# Side-chain swaps in a nanobody against molybdopterin synthase

The target is the catalytic subunit of molybdopterin synthase from Bacillus subtilis.

Target sequence: MERFEITKTPINTENIIKKVEKREAGAITTFIGTVREWTNGKRTVRLEYEAYEPMAVQMLAQIGAEIEEKWEGASAAITHRIGVLDIGEAAVVIAVSSPHRKAAYEANEYAIERIKQIVPIWKKEIWEDGEQWIGDQLETTAYPNGKPDLSEGEQHD

Starting nanobody sequence: EVQLVESGGGLVQPGGSLTLSCAASGFTFIADAFAWYRQAPGKKRELVAGIASDGRAGYMDSVKGRFTISRDNAKNSVYLQMNSLRAEDTAVYYCAAYGEYRGKSDLYWGQGTLVTVSS

Computed backbone of the complex, before any changes:
Amino acid sequence: MERFEITKTPINTENIIKKVEKREAGAITTFIGTVREWTNGKRTVRLEYEAYEPMAVQMLAQIGAEIEEKWEGASAAITHRIGVLDIGEAAVVIAVSSPHRKAAYEANEYAIERIKQIVPIWKKEIWEDGEQWIGDQLETTAYPNGKPDLSEGEQHD
Amino acid sequence: EVQLVESGGGLVQPGGSLTLSCAASGFTFIADAFAWYRQAPGKKRELVAGIASDGRAGYMDSVKGRFTISRDNAKNSVYLQMNSLRAEDTAVYYCAAYGEYRGKSDLYWGQGTLVTVSS
């Protein structure tokens, strides 16, 4: 049972929670990062996430190890989805179990922030603007050099 | 054997610029991806930027607009142009690369190069 994974399919939140269930746990916290409609005054239609999967999985596992070190008895599972996601879909689900609820909350917040700091996942926003070539045709070749000229900052959900 | 050799670190004043380089050798092909990480004193390592073999790049918010990652596939090398440097950019910078060696793909790390931003 892989506690740290990158997936191209919709995340089953219940399965992520099951990965951290254990008898010692008095609490399980869950974070679901979803695709939102508005970013920086622009209406987002959908997001595309890309990752270098082996690198990303290793960094997710490192976050898990950091959590176990900082909160004794805590256990984490993290799944991040890549590919094209629509508004409202889950991009990331984080589950943390712990003997006590305070640690479960703290460790989950830690996980969210560490993902943004260390995991090599890239986000591309696809906007509603009437130019149909932007979103679909740009996925393979449109951003060869990290084109920051779209005014939208890179954001991890 | 795969080796990653970073260079270009040093002391620079706030607002200055610096270019880091990392040459990869020993891979069967060009690296599938490169990334730059950094570790400031007393802090955990964090991603700075990454770049795929086709040139697609991504950046952490804290460096976007100031840093540019690029690669030269003929030399199997990655670069980090750092502009408008700030004291908080002081760190050891590590090159990471994922690629194939003897039929197996794996992640490799360099030894790191120190960047100090101080007046």
């Amino acid at each position: 049972m892989e506690r740290f994974e990158i997936t191209k399919t919709p995340i089953n939140t219940e399965n992520i929670i099951k990965k951290v269930e254990k008898r010692e746990a008095g609490a399980i916290t869950t974070f679901i990062g979803t695709v939102r409609e508005w970013t920086n005054g622009k209406r987002t239609v959908r997001l595309e996430y890309e990752a270098y999967e082996p690198m990303a999985v290793q960094m997710l596992a490192q976050i898990g190890a950091e959590i176990e070190e900082k909160w004794e008895g805590a256990s984490a599972a993290i799944t991040h989805r890549i590919g094209v996601l629509d508004i409202g879909e889950a991009a990331v689900v984080i589950a943390v179990s712990s003997p006590h609820r305070k640690a479960a909350y703290e460790a989950n917040e830690y996980a969210i922030e560490r993902i943004k700091q260390i995991v090599p996942i890239w986000k591309k926003e696809i906007w509603e603007d009437g130019e149909q070539w932007i979103g679909d045709q740009l996925e393979t070749t449109a951003y060869p050099n990290g084109k920051p000229d779209l005014s939208e900052g890179e954001q991890h959900d | 054997e795969v080796q990653l050799v970073e260079s270009g670190g040093g002391l620079v004043q706030p607002g200055g610029s610096l270019t880091l380089s990392c040459a990869a050798s020993g891979f069967t092909f060009i690296a599938d991806a490169f990334a730059w990480y950094r570790q400031a004193p007393g802090k955990k390592r964090e991603l700075v930027a990454g770049i795929a073999s086709d040139g697609r790049a991504g950046y952490m918010d804290s460096v976007k607009g100031r840093f540019t990652i690029s690669r030269d596939n003929a030399k199997n090398s990655v670069y980090l142009q750092m502009n408008s440097l700030r004291a908080e950019d002081t760190a050891v910078y590590y090159c990471a690369a994922y690629g194939e060696y003897r039929g197996k793909s794996d992640l490799y790390w360099g030894q790191g190069t120190l960047v100090t931003v101080s007046s």

Every structure described here, and every gain, loss or lack of change, is computed rather than measured.

(1) The first mutant combines G55S and A57N, at CDR2 positions without lasting target contact, with Y98I in CDR3, where Tyr98 rests against target Tyr52 and Pro54. Predicted affinity is about level, so the starting design remains the incumbent. In a shifted pose, Asn57 reaches target Thr140 and Ile98 meets target Met55, perhaps offsetting the lost tyrosine contacts.

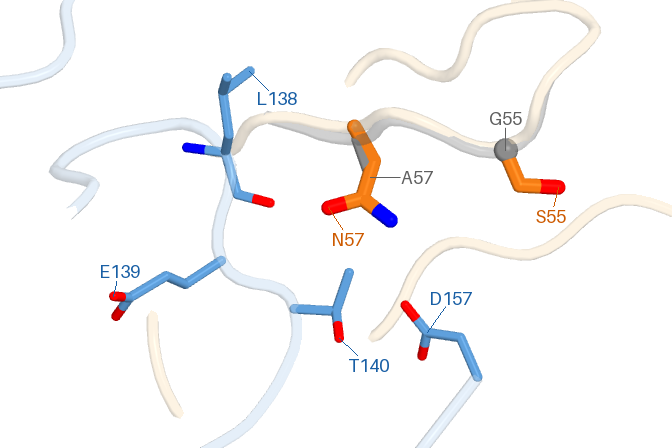
A57N and G55S near target Leu138, Glu139 and Thr140, with the old binder overlaid on the new pose, old side chains gray, new ones orange and target residues blue. Each close-up shows one of several predicted models, with close polar atoms joined by dashes; the description keeps to bonds found in a majority of the models.

(2) D32F replaces a CDR1 aspartate hydrogen-bonded to target Tyr52, while in CDR2 R56V replaces an arginine salt-bridged to target Glu50 and G58I a glycine grazing target Trp122. The modelled interaction gets weaker, and the mutant is dropped. No reliable pose emerges, so any cost of trading polar contacts for hydrophobic bulk is conjecture.

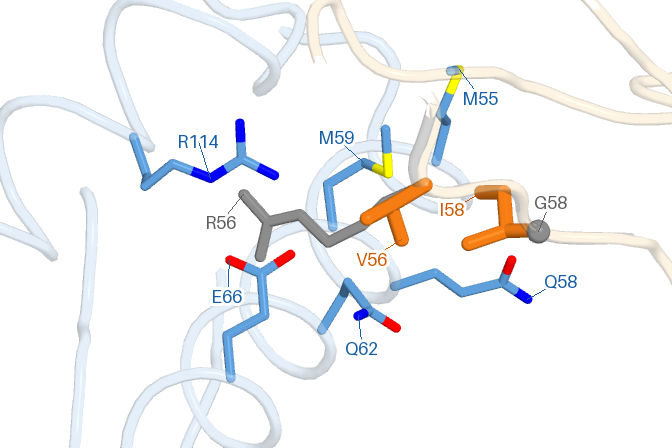
R56V and G58I, overlaid on the new pose, with target Met55, Gln58, Met59 and Arg114.

(3) G50K, R56L and A57S all lie in CDR2, where Gly50 brushes target Trp122, Arg56 pairs with target Glu50 and Ala57 has no stable partner. Predicted affinity falls, leaving the incumbent in place. This nanobody cannot be placed with confidence either. Crowding by Lys50 and an aliphatic residue at position 56 are both possible causes.

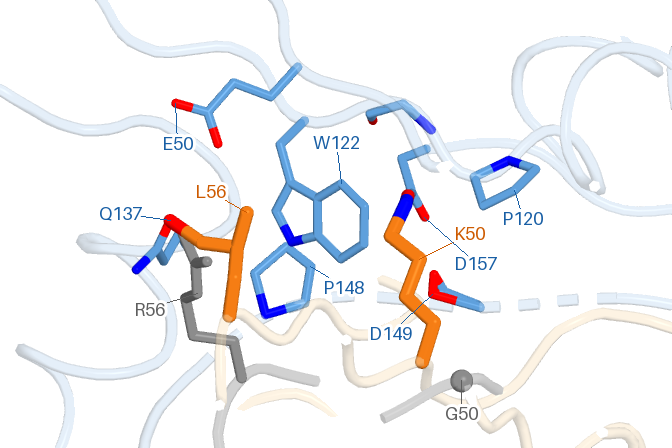
G50K and R56L with target Glu50, Pro120, Ile121 and Trp122.

(4) D32N neutralizes the aspartate bonded to target Tyr52, and Y98A removes the ring lying against target Tyr52 and Pro54. Predicted affinity rises slightly, and this mutant becomes the incumbent. The pose shifts: Asn32 holds no contact, Ala98 only skims target Met55, and framework Glu46 leaves target Gln117. These contacts do not explain the gain.

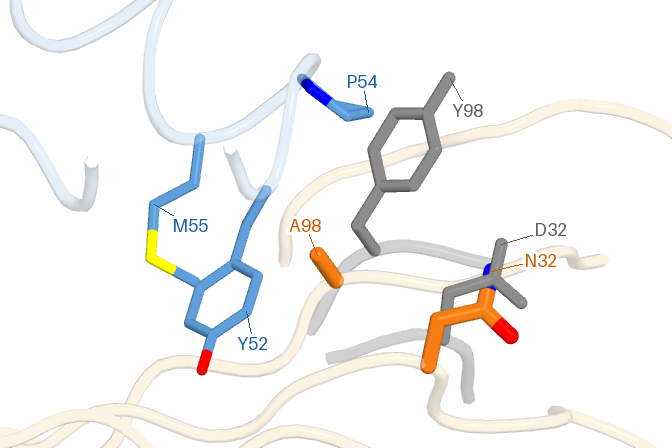
Y98A and D32N with target Tyr52, Pro54 and Met55.

(5) N32E puts an acid in place of the unengaged Asn32, and G58K gives a long basic side chain to the glycine at the edge of target Trp122. The modelled interaction gets stronger, and both swaps are kept. Lys58 lies along Trp122 and hydrogen-bonds to the backbone of target Ile121, while Glu32 finds no steady partner. Lysine plausibly helps because its methylenes can cover the indole while its amine reaches a carbonyl, but neither swap is tested alone.

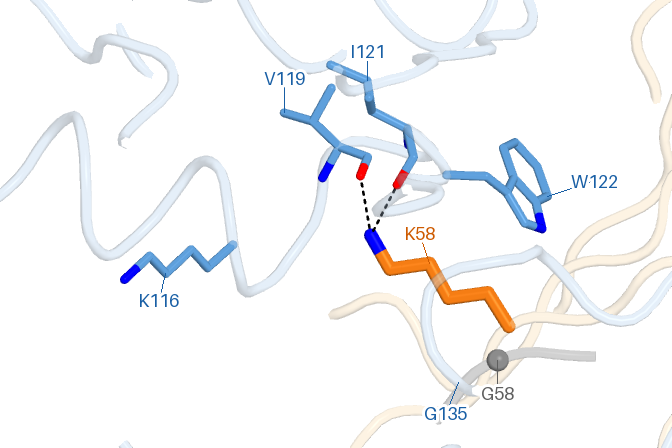
G58K with target Val119, Ile121 and Trp122.

(6) A52R and A57P replace CDR2 alanines, the former touching target Tyr52 and the latter just reaching target Trp122. With predicted affinity essentially unchanged, neither is retained. Arg52 still sits against Tyr52, Pro57 makes no lasting contact, and binder Met60 meets target Gln117. The added charge apparently finds no partner in this pose.

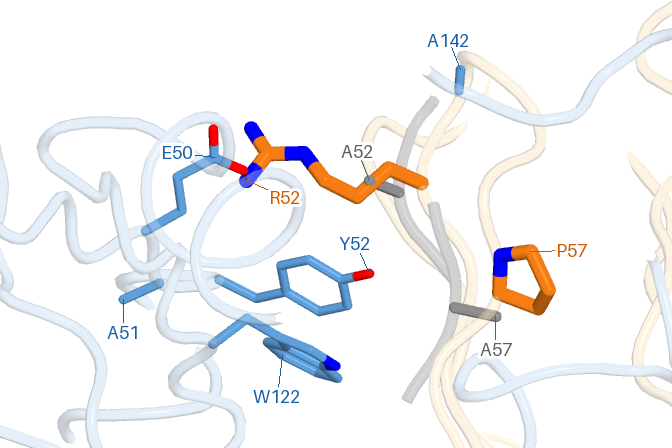
A52R and A57P with target Glu50, Tyr52 and Trp122.

(7) S53D in CDR2 and R102S in CDR3 alter residues with no persistent hold on the target. The modelled interaction is about as strong as before, and the incumbent stands. Neither new residue engages. As the pose shifts, binder Arg56 loses its salt bridge to target Glu50, while the binder backbone gains hydrogen bonds to target Tyr52 and Trp122, which may compensate.

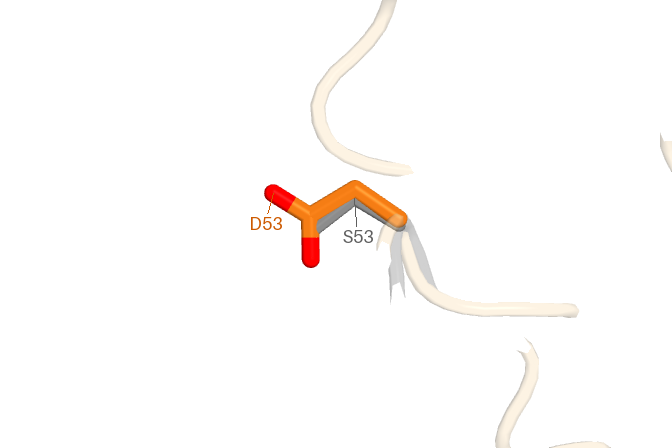
S53D, overlaid on the new pose, with no target residue near enough to draw.

(8) Within CDR3, A98L enlarges the alanine that skims target Met55, and L107S replaces a leucine nestled against target Pro54, Met55 and Gln58. Predicted affinity falls sharply, and the mutant is discarded. There is no dependable pose to inspect. A small polar serine probably cannot cover this largely nonpolar helical patch, though Leu98 may contribute.

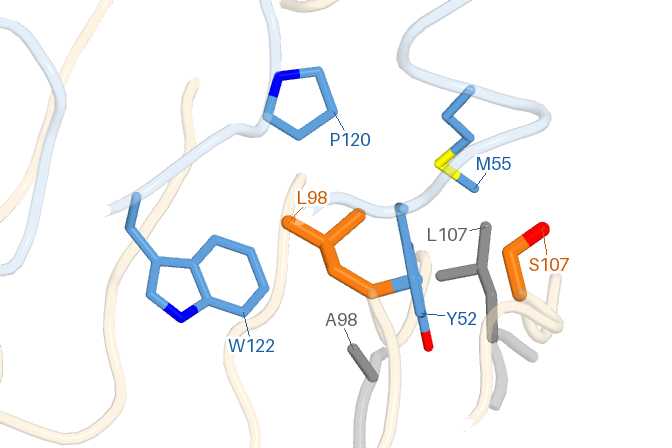
A98L and L107S, overlaid on the new pose, with target Tyr52, Met55, Pro120 and Trp122.

(9) D54G changes an unengaged CDR2 residue, K58R the lysine contacting target Ile121 and Trp122, and A98W the alanine beside target Met55. Predicted affinity barely moves, so the incumbent stays. Arg58 remains on Trp122 and exchanges the backbone bond for salt bridges to target Glu50 and Glu139, but approaches target Lys124. Trp98 covers target Pro54, Met55 and Gln58. The lost bond and the nearby like charge may cancel these additions.

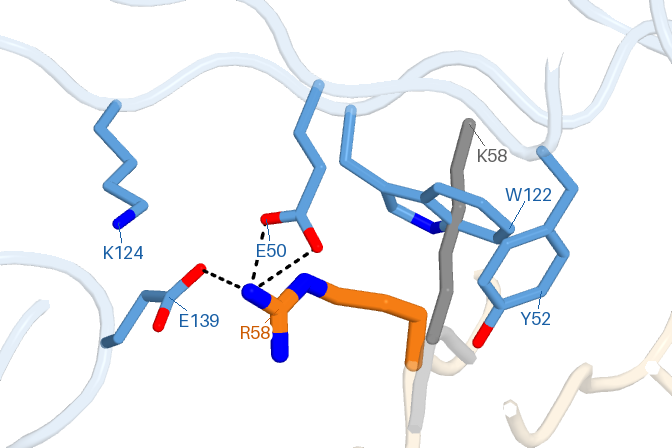
K58R, overlaid on the new pose, with target Glu50, Trp122, Lys124 and Glu139.

(10) F29S and A33V in CDR1 accompany A52R in CDR2. Phe29 has no regular target contact, whereas both alanines touch target Tyr52. The modelled interaction gets much stronger, making this the incumbent. Val33 spans target Tyr52 and Met55, and Arg52 now forms a salt bridge with target Glu50 and leans on target Trp122. Binder Tyr37 and Ala98 also settle against Met55. Since A52R brings no gain alongside A57P, the benefit seems to depend on the accompanying swaps, perhaps through valine's fuller hydrophobic packing.

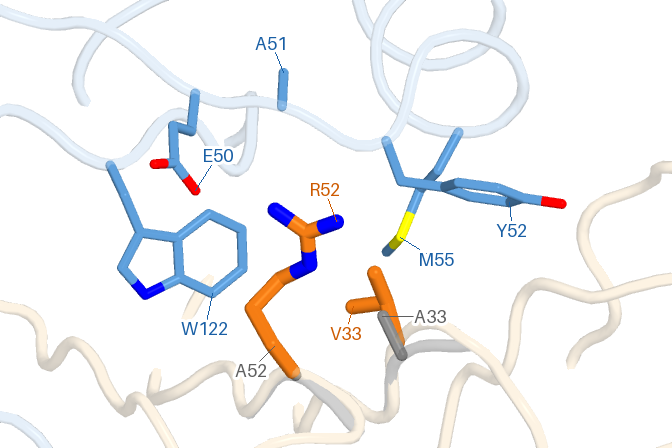
A52R and A33V, overlaid on the new pose, with target Glu50, Tyr52, Met55 and Trp122.

(11) E32Y replaces a glutamate now resting on target Tyr52, and S105I replaces a CDR3 serine that hydrogen-bonds to that tyrosine and touches target Pro54. A large fall in predicted affinity follows, and neither swap is kept. Both new side chains contact Tyr52, but isoleucine cannot supply the hydrogen bond, and binder Arg52 parts from target Glu50. The missing hydroxyl or the added bulk around Tyr52 may be responsible.

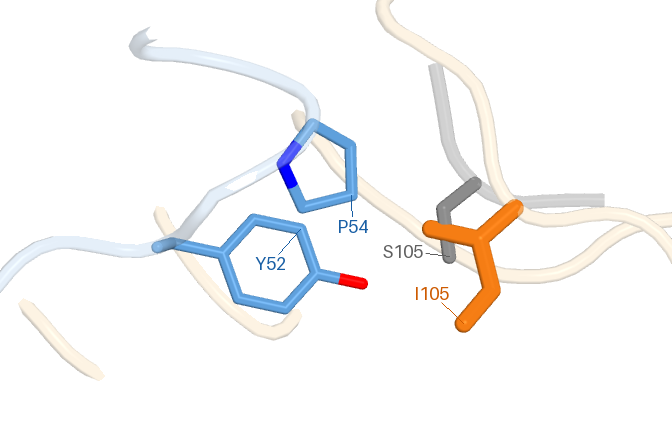
S105I with target Tyr52 and Pro54.

(12) V33A trims the valine on target Tyr52 and Met55, A57P changes an alanine grazing target Trp122 and Gln137, and K58F replaces the lysine contacting target Ile121 and Trp122. The modelled interaction gets far weaker, so the incumbent is retained. Ala33 no longer reaches Met55, Pro57 is unengaged, and Phe58 lies against Tyr52 and Trp122 without bonding to Ile121. Aromatic contact apparently fails to make up for these combined losses.

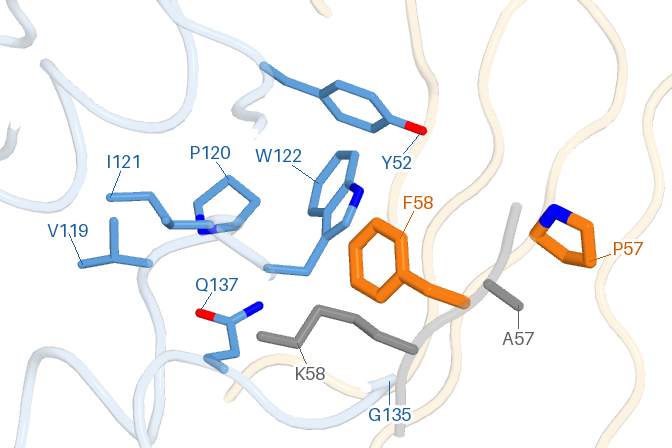
K58F and A57P with target Tyr52, Ile121, Trp122 and Gln137.

(13) R52E reverses the charge of the arginine engaging target Glu50 and Trp122, while D106E lengthens a CDR3 aspartate hydrogen-bonded to target Gln58. Predicted affinity falls steeply, and the mutant is set aside. The nanobody adopts a different pose, in which Glu106 has no partner and Glu52 hydrogen-bonds to target Tyr52 but sits near Glu50. Repulsion between the acids is a likely cause, possibly compounded by the lost Gln58 bond.

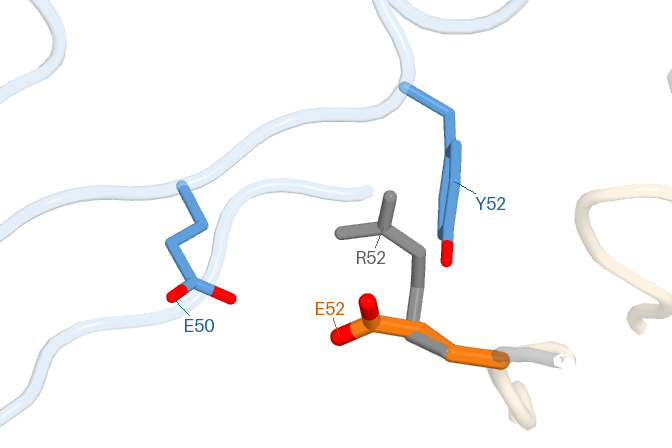
R52E, overlaid on the new pose, with target Glu50 and Tyr52.

(14) G55N, R56Y and Y59N alter CDR2. Gly55 is unengaged, Arg56 pairs with target Glu50 and touches target Trp133, and Tyr59 meets target Asp136 while bonding backbone to backbone with target Gly135. The modelled interaction holds roughly steady, and the swaps are not adopted. Tyr56 contacts target Trp122 and Trp133, and Asn59 bonds through its backbone to Asp136. Binder positions 52 and 56 both lose their salt bridges to Glu50, suggesting that other contacts can substitute for them.

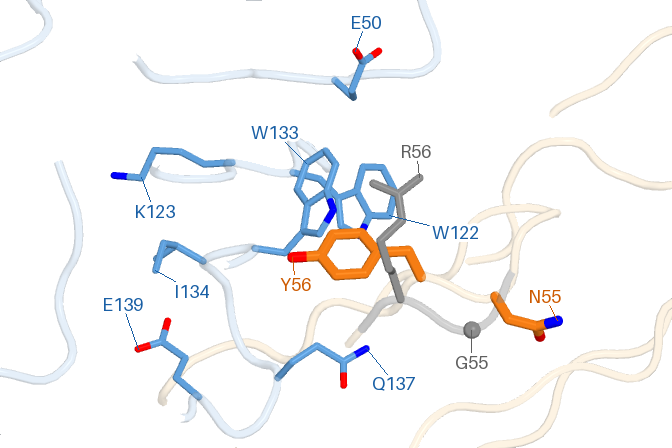
R56Y and G55N with target Glu50, Trp122 and Trp133.

(15) R52E and K58F replace the basic residues on target Trp122, which also bond to target Glu50 and Ile121, respectively. Predicted affinity falls far below that of the incumbent, which stays. Glu52 again lies near Glu50, and Phe58 contacts target Pro120, Trp122, Leu138 and Tyr143 but lacks the backbone bond. Charge repulsion and the missing bond probably outweigh the broader packing, although their shares cannot be separated.

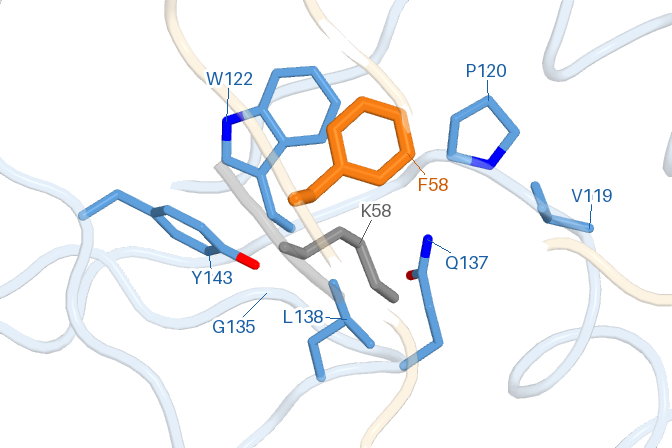
K58F with target Pro120, Trp122, Leu138 and Tyr143.

(16) R52M and K58R change the same pair, the arginine bridging to target Glu50 and the lysine bonded to target Ile121. There is little change in predicted affinity, and the incumbent remains. Both new residues lie on target Trp122, and Arg58 preserves the Ile121 bond. Met52 cannot form a salt bridge, but binder Lys44 and Lys64 gain bridges to target Glu69 and Glu139, respectively. A long neutral side chain therefore seems adequate at position 52 in this setting.

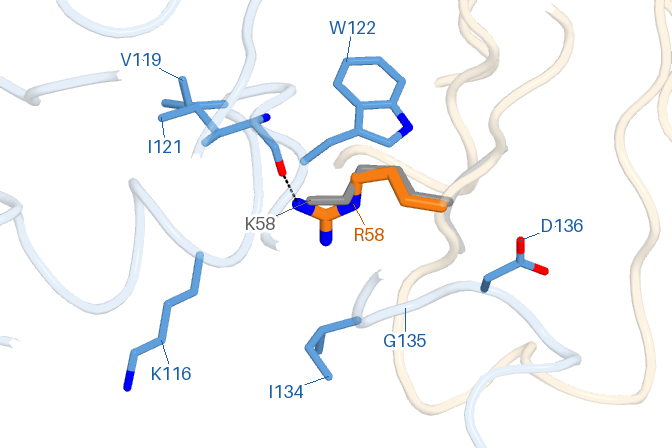
K58R with target Ile121, Trp122 and Gly135.

The best design overall is mutant 10, which differs from the start by F29S, D32E, A33V, A52R, G58K and Y98A. Its predicted affinity is far higher than that of the starting nanobody, and its interface is modelled with confidence.

Final sequence: EVQLVESGGGLVQPGGSLTLSCAASGFTSIAEVFAWYRQAPGKKRELVAGIRSDGRAKYMDSVKGRFTISRDNAKNSVYLQMNSLRAEDTAVYYCAAAGEYRGKSDLYWGQGTLVTVSS

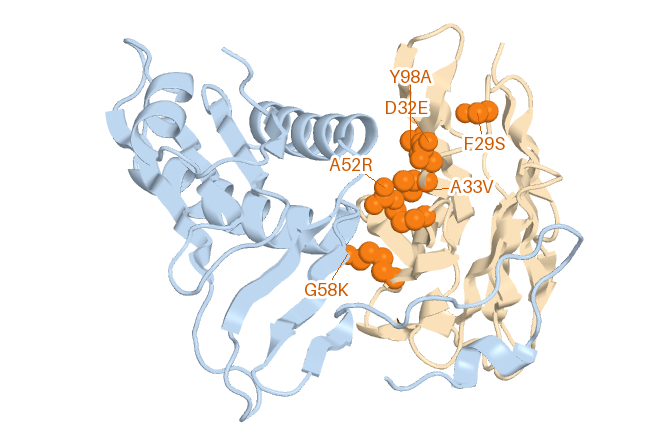
The whole final complex, with the target pale blue, the binder pale orange and side chains that differ from the start as orange spheres.

The predictions favor a binder that covers both the Tyr52 and Met55 patch of the target and the strand surface around its Glu50 and Trp122. On the former, they favor a compact hydrophobic residue at binder position 33, Leu107 against the helix, and short hydrogen-bonding side chains at 105 and 106, while position 98 accepts varied sizes. On the latter, binder position 58 suits lysine or arginine, which can lie along the tryptophan and donate a hydrogen bond. Position 52 suits arginine or methionine, and 56 arginine or tyrosine. Framework Tyr37, Arg45 and Leu47 bond to the target backbone at Ile118, Arg114 and Gln117, although they are never varied.

The features to avoid, each inferred from combined swaps, are an acid at binder position 52, phenylalanine at 58, serine at 107, aliphatic residues at 56, and bulky replacements at 32 and 105 together.